# Fitting a minibinder to the strands of a WD40 repeat protein

A tyrosine stood out on one strand of the target site, its ring available for packing and its hydroxyl for hydrogen bonding. The target was a WD40 repeat domain-containing protein from Streptomycetaceae, possibly a single domain of it, and its partner was an 87-residue minibinder. Every structure and binding outcome described here was computed, not measured.

Target sequence: MSAAAVFTAPDGTPRLAIGGDRTVWIWDPATGTQDAPPFTGHDDRVSAAAVFTAPDGTPRLATGGYDEMVRIWDPATGTQDGPPLTGHDGRVLAVAAFTAPDGTPRLATGSHDQTVRIWNLRTRTAHTLFLADPVHVLAEHRGLLIAGTSSGYLAIDISSVPTSTA

Starting binder: MSLLGKLFKKAGIYIGTGLILIREVFKGKVKPEYNQKVVELMIKMFDTAEEDPEKALKEFLEDFKEKFPGYSVEFDEKTNTFEVTEN

Structure prediction before any mutation:
């Protein structure tokens, strides 16, 4: 099963990003065609994707993979936006983007390593939540992060997650 | 008491200077391919529960039964969790 996310191209029309075997494919749903060469950089299956808006107002694509990496892409150019986000010790199975209370974009990533990581995208560091169970799906809604694990489903109130200690 | 309030009273994990509340909502397994659909139903339930928690619970149970007929779901009022079993 491949990961997918929708973003808006510079011309204002939608695109579908689809995770595949080591690559991310960009699909134009209006024409039924591949829009650009696939994005490369993952060393194994791309299993999760989410879209967020960068501080400059442009879309970014976050992908997670079996190579244990989370990568950020500028989908307009197909290039990676900085080095990968590292720290997971297992397949990254889920990625969710959300807005912190201070208005900044954040990612939550879920892994077979039994953790959720909540990333600060400016510093590229994460708070790690040990759930003691592999994490297969994440969704954020109104400050709740819902995690589907191998044993059940959790609700995590992330509305109070620290954004800065400064 | 709201469904969300019941779900979050029992546990927290401290990170830095903040407390992150984590609550088990669901005990039991569905097939992995259904995980996203279950999460979507949970989101709908939480949205409805802000205004009408009894309606949220009723609709969740009805929707779950309709979408996952190979499973039974019950709400355990003693633990405030859903229990899912395969038929």
């Amino acid at each position: 099963m491949s990961a997918a996310a929708v973003f808006t191209a510079p011309d204002g029309t939608p695109r579908l990003a689809i995770g595949g075997d080591r690559t991310v494919w960009i699909w134009d749903p209006a024409t039924g065609t591949q829009d650009a060469p696939p994005f490369t950089g993952h060393d194994d299956r791309v299993s999760a994707a989410a879209v967020f808006t960068a501080p400059d107002g442009t879309p970014r694509l976050a992908t997670g993979g079996y190579d244990e990496m989370v990568r950020i892409w500028d989908p307009a150019t197909g290039t990676q936006d900085g080095p990968p986000l590292t720290g997971h010790d297992g397949r990254v199975l889920a990625v969710a983007a959300f807005t912190a209370p201070d208005g900044t974009p954040r990612l939550a990533t879920g892994s077979h390593d039994q953790t959720v990581r909540i990333w600060n995208l400016r510093t590229r560091t994460a708070h790690t939540l040990f759930l003691a169970d592999p994490v297969h799906v994440l969704a954020e809604h109104r400050g709740l992060l819902i995690a589907g694990t191998s044993s059940g489903y959790l609700a995590i109130d992330i509305s109070s997650v620290p954004t800065s200690t400064a | 008491m709201s469904l969300l309030g019941k779900l979050f009273k029992k546990a927290g994990i401290y990170i830095g200077t903040g407390l992150i509340l984590i609550r088990e909502v669901f005990k039991g397994k569905v097939k992995p391919e259904y995980n996203q659909k279950v999460v979507e139903l949970m989101i709908k339930m939480f949205d409805t529960a802000e205004e009408d928690p009894e309606k949220a619970l009723k609709e969740f149970l009805e929707d779950f039964k309709e979408k996952f007929p190979g499973y039974s779901v019950e709400f355990d009022e003693k633990t405030n969790t859903f229990e899912v079993t395969e038929n």

In the starting model, the binder's second strand paired with target residues Y153 to D157, while its second helix lay across target V137, H141, L144, I146 and Y153. Each mutant was made from the running best and compared with it.

## 1. L19F

Binder L19, on the second strand, hydrogen bonded through its backbone to target S160. When L19F was modeled, the complex was essentially unaffected, and the starting design remained the running best. F19 kept the bond, probably because backbone bonding asked little of the side chain.

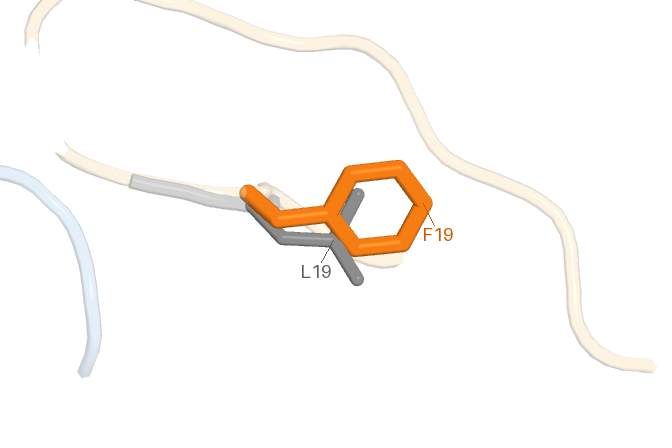
Binder swap L19F, with the old side chain gray and the new one orange; target residues, otherwise blue, were too distant to draw. Each close-up shows one of several predicted models, with close polar atoms joined by dashes; the text follows the consensus of the predictions, so the two can differ.

## 2. L21I/Q36R

Binder L21 paired its backbone with target D157, and Q36, on the second helix, grazed target V137. The sequence containing L21I/Q36R was predicted to bind about as tightly and was set aside. I21 preserved the pairing and R36 only brushed target S2 and V137, so neither apparently added much.

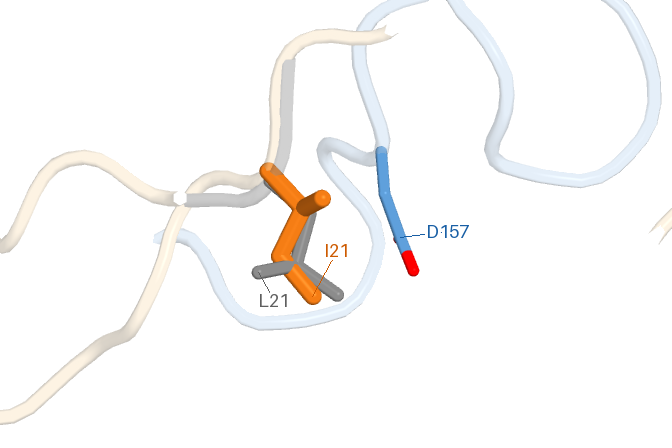
Binder swap L21I beside target D157.

## 3. N35Q/D47E

On the binder's second helix, N35 touched target V137 and Y153 and hydrogen bonded to the latter. Binder D47 hydrogen bonded to target H141 and formed a salt bridge with R142. Incorporating N35Q/D47E was predicted to reduce affinity, and the mutant could not be placed reliably. Both swaps lengthened a side chain while keeping its chemistry, suggesting that reach mattered at one position or both.

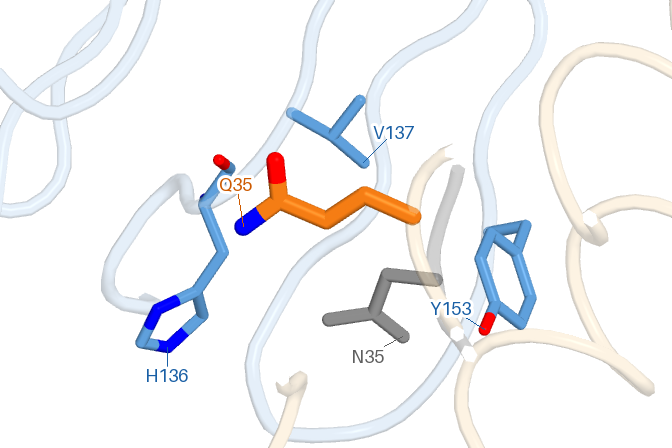
Binder swap N35Q, laid onto the earlier pose, with target H136, V137 and Y153.

## 4. N35K

This swap replaced only binder N35, the hydrogen-bond partner of target Y153. Its predicted effect on binding was negative, and no trustworthy pose emerged. A long, charged lysine plausibly fitted less well than a compact amide between target V137 and Y153.

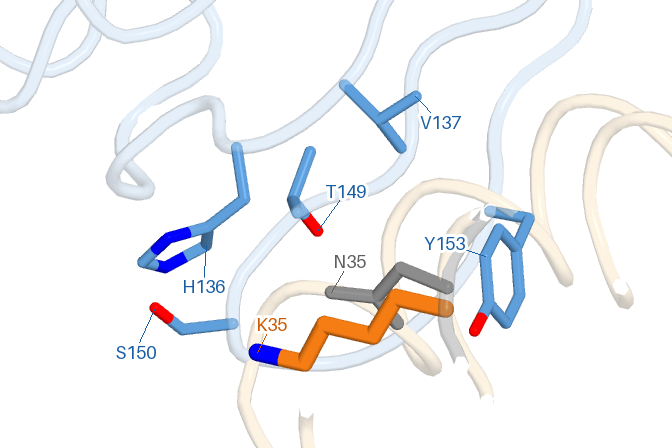
Binder swap N35K, laid onto the earlier pose, with target H136, V137, T149, S150 and Y153.

## 5. I20D/L21D

Binder I20 rested against target L129 and V161, while L21 paired with target D157. When I20D/L21D was modeled, the complex was about as stable, and the running best stood. Neither aspartate held a steady contact with the target. The contacts did not explain why these losses cost so little.

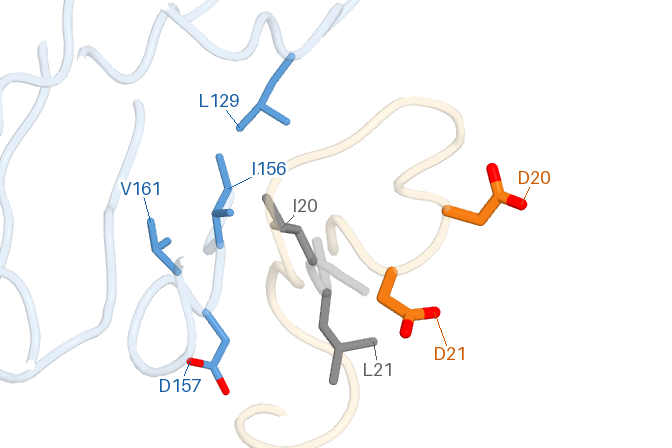
Binder swaps I20D/L21D with target L129, I156, D157 and V161.

## 6. D47H

Binder D47 engaged target H141 and R142. The sequence containing D47H was predicted to bind more loosely, and its placement was uncertain. Histidine lacked the negative charge that had complemented the target's arginine, a likely reason for the decline.

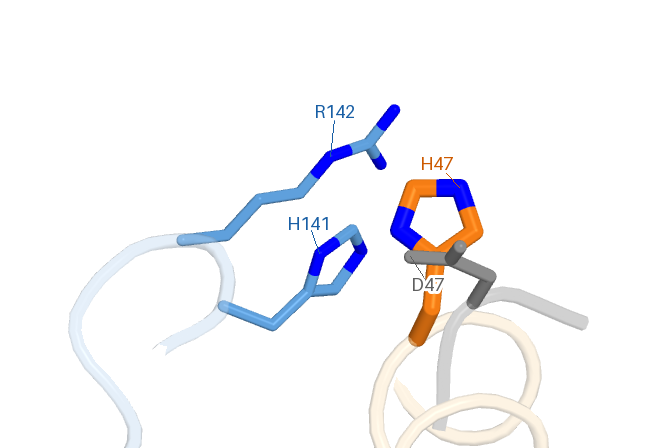
Binder swap D47H, laid onto the earlier pose, with target H141 and R142.

## 7. N35W/M42Y

Binder N35 met target V137 and Y153, and M42, two helical turns along, lay against target I146 and Y153. Incorporating N35W/M42Y lowered the predicted affinity and left no dependable pose. Either aromatic ring could have crowded the face where the helix met the target.

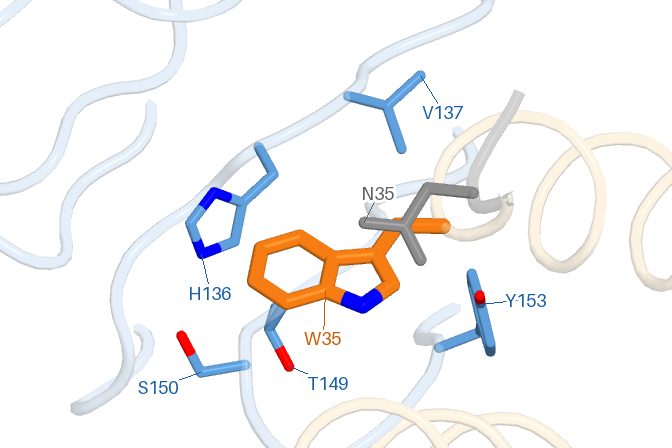
Binder swap N35W, laid onto the earlier pose, with target H136, V137, T149, S150 and Y153.

## 8. L21I

Binder L21, the backbone partner of target D157, was now changed alone. The computed effect of L21I on binding was neutral, and the swap was not kept. I21 paired in the same way, consistent with a contact that depended on the main chain.

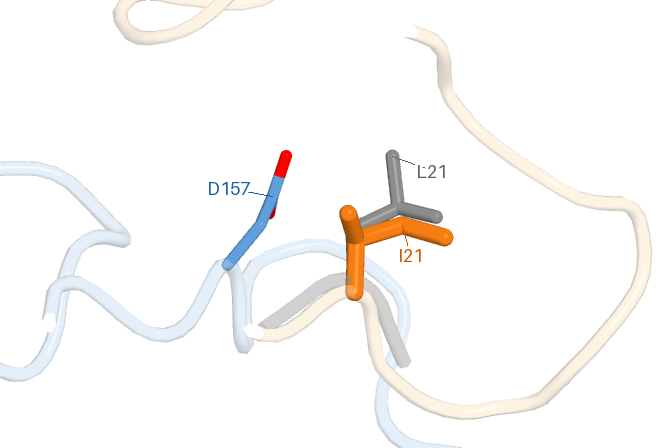
Binder swap L21I next to target D157.

## 9. E24L

Binder E24, on the second strand, leaned against target L154. When E24L was modeled, the complex was stabilized, and this mutant became the running best.

L24 paired its backbone with target A155, and binder R23 gained a salt bridge to target D157. In exchange, binder I22 left target L154 and I156, and binder V25 lost its pairing with target Y153. Leucine probably suited this nonpolar stretch better than a carboxylate, which is costly to remove from water.

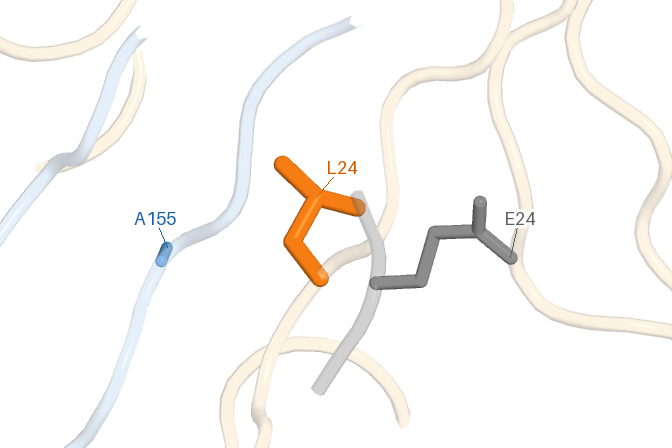
Binder swap E24L near target A155, with the old binder laid onto the new pose.

## 10. Y14D/L19R

In the running best, neither binder Y14, on the first strand, nor L19 touched the target steadily. The sequence containing Y14D/L19R was predicted to bind more tightly, and both swaps were carried forward.

D14 still made no steady contact, while R19 brushed target D157 and S160. Binder loop residues K29 and V30 gained contacts with target Y153. Attraction between R19 and the target's aspartate may have helped, but neither swap was tested alone.

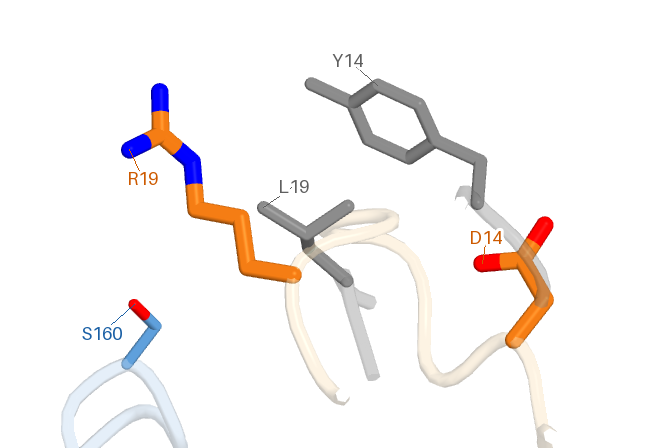
Binder swaps Y14D/L19R with target S160.

## 11. N35M/D47K

Binder N35 still hydrogen bonded to target Y153, and binder D47 still held target H141 and R142. Incorporating N35M/D47K was predicted to reduce affinity sharply.

M35 contacted target H136, V137 and G148 but lost the hydrogen bond. K47 merely rested on target H141, bringing a positive charge near R142. Added packing apparently could not repay the lost polar interactions, although each swap's share was unknown.

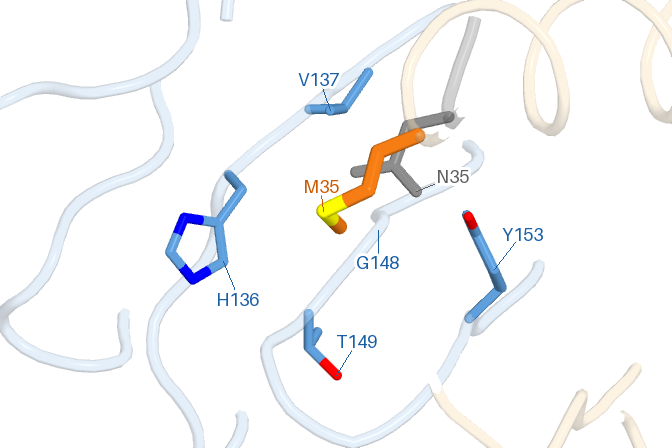
Binder swap N35M among target H136, V137, G148, T149 and Y153.

## 12. R23H/E50T

Binder R23 formed a salt bridge with target D157, as did E50, on the second helix, with target R142. The predicted effect of R23H/E50T on binding was strongly negative. H23 kept its backbone pairing with target A155 and still touched D157, while T50 scarcely reached R142. Neither salt bridge survived, and either loss or both could have driven the decline.

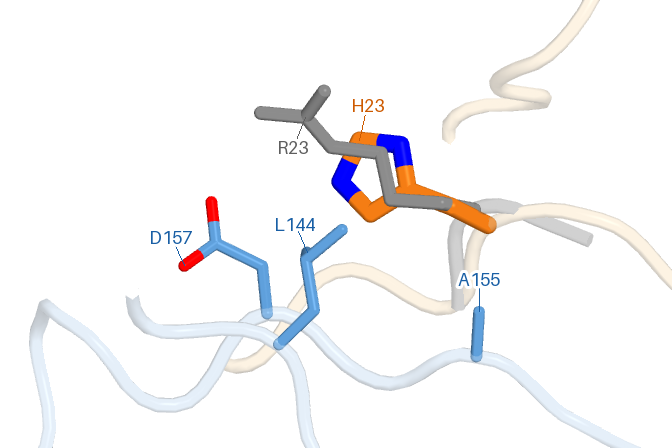
Binder swap R23H with target L144, A155 and D157.

## 13. T17W/Q36M

Binder T17, in a loop, sat against target P162, and binder Q36 grazed target V137. When T17W/Q36M was modeled, the complex was destabilized.

W17 reached target I118, H127 and V161, hydrogen bonding to H127, and M36 settled onto target V137. However, binder I15 lost target H127, and binder K29 and V30 lost their contacts with target Y153. The new interactions may have displaced more useful ones.

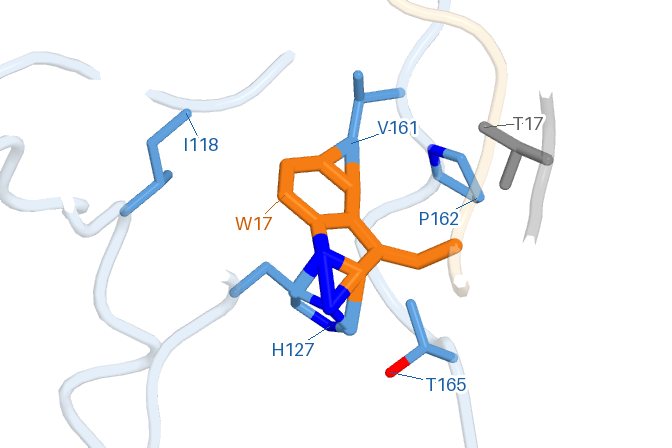
Binder swap T17W with target I118, H127, V161, P162 and T165, the old binder laid onto the new pose.

## 14. L21F/L24F

Binder L21 and L24 paired their backbones with target D157 and A155, respectively. The sequence containing L21F/L24F was predicted to bind more loosely. Each phenylalanine kept its pairing and added packing against the same partner, but binder F46 lost target A155, and binder V30 lost its bond to target Y153. The bulkier rings perhaps competed with the helix for room.

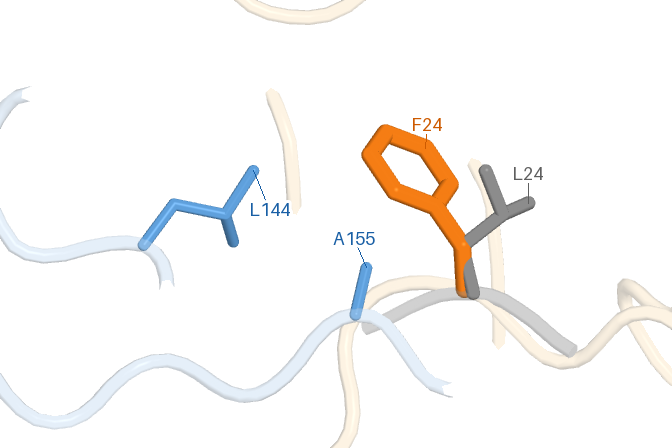
Binder swap L24F beside target L144 and A155.

## 15. L21H

Binder L21 remained paired with target D157. Incorporating L21H was predicted to boost affinity, making this mutant the running best.

The pose shifted. Binder H21 and I22 now paired with target A155, H21 leaned on target D157, and binder R19 took over the backbone pairing with D157. Binder I20 left target L129 and V161. The strand seemed to have slid into a more favorable register, meaning a different alignment of paired residues, though the contacts did not reveal why histidine prompted this.

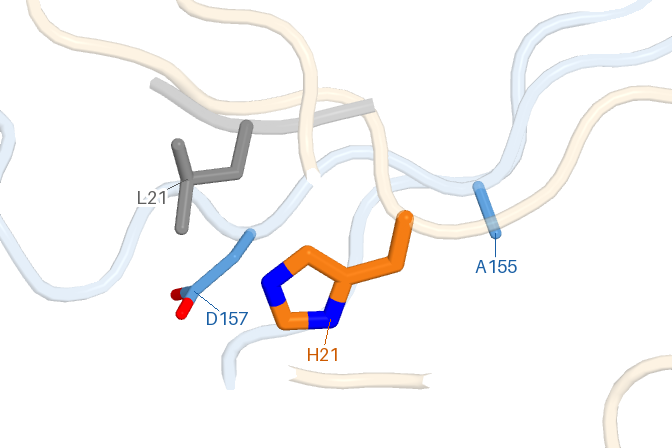
Binder swap L21H with target A155 and D157, the old binder laid onto the new pose.

## 16. H21L/V38I

Binder H21 paired with target A155 and touched D157, while V38, on the second helix, lay against target Y153. The predicted effect of H21L/V38I on binding was positive, and the mutant became the running best.

L21 retained the histidine's contacts, so the new register did not require histidine in this sequence. I38 stayed against target Y153 and may have covered its ring more fully, but the contributions of the swaps were not separated.

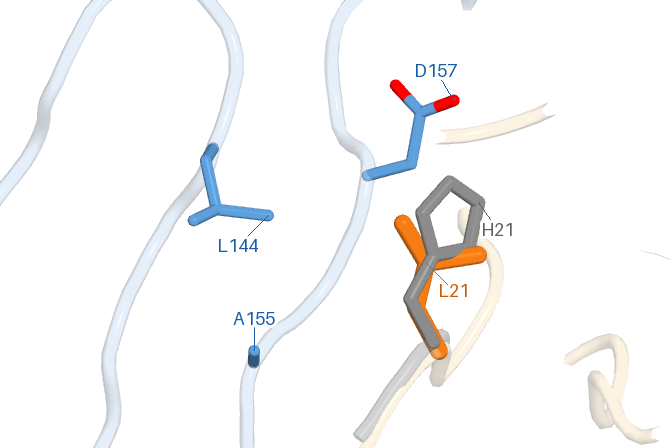
Binder swap H21L with target L144, A155 and D157.

## The overall best and what the target favored

Overall best sequence: MSLLGKLFKKAGIDIGTGRILIRLVFKGKVKPEYNQKIVELMIKMFDTAEEDPEKALKEFLEDFKEKFPGYSVEFDEKTNTFEVTEN

This design carried Y14D/L19R/E24L/V38I, position 21 having returned to leucine. It was predicted to bind far better than the start, with a confidently modeled interface.

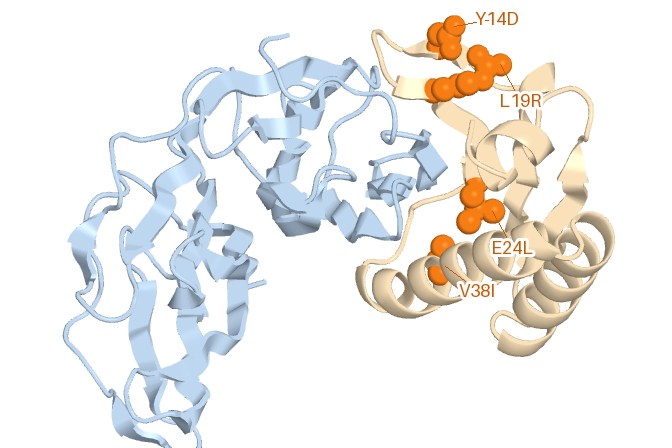
The whole final complex, with the target pale blue, the binder pale orange and side chains differing from the start as orange spheres.

The predictions favored a binder strand paired along target S151 to D157, ultimately through the backbones of binder R19, L21, I22, L24 and F26. Leucine was preferred to glutamate at binder position 24, while position 21 tolerated several side chains. Because the register could move, the strand's contacts needed rechecking after each swap.

On the binder's helix, the favored design placed nonpolar I38, V39, M42, I43 and F46 over the patch around target L144, I146, Y153 and A155. Polar binder residues flanked them: a short amide at 35 for target Y153, aspartate at 47 for target H141 and R142, and glutamate at 50 for R142.

The predictions disfavored every mutant that replaced binder N35 or D47, as well as the joint removal of the charges at 23 and 50. Mutants with large aromatics at binder 17, at 21 and 24, or at 35 and 42 also fared worse, though always as paired swaps. Overall, the models favored keeping the polar anchors and a nonpolar face of moderate bulk.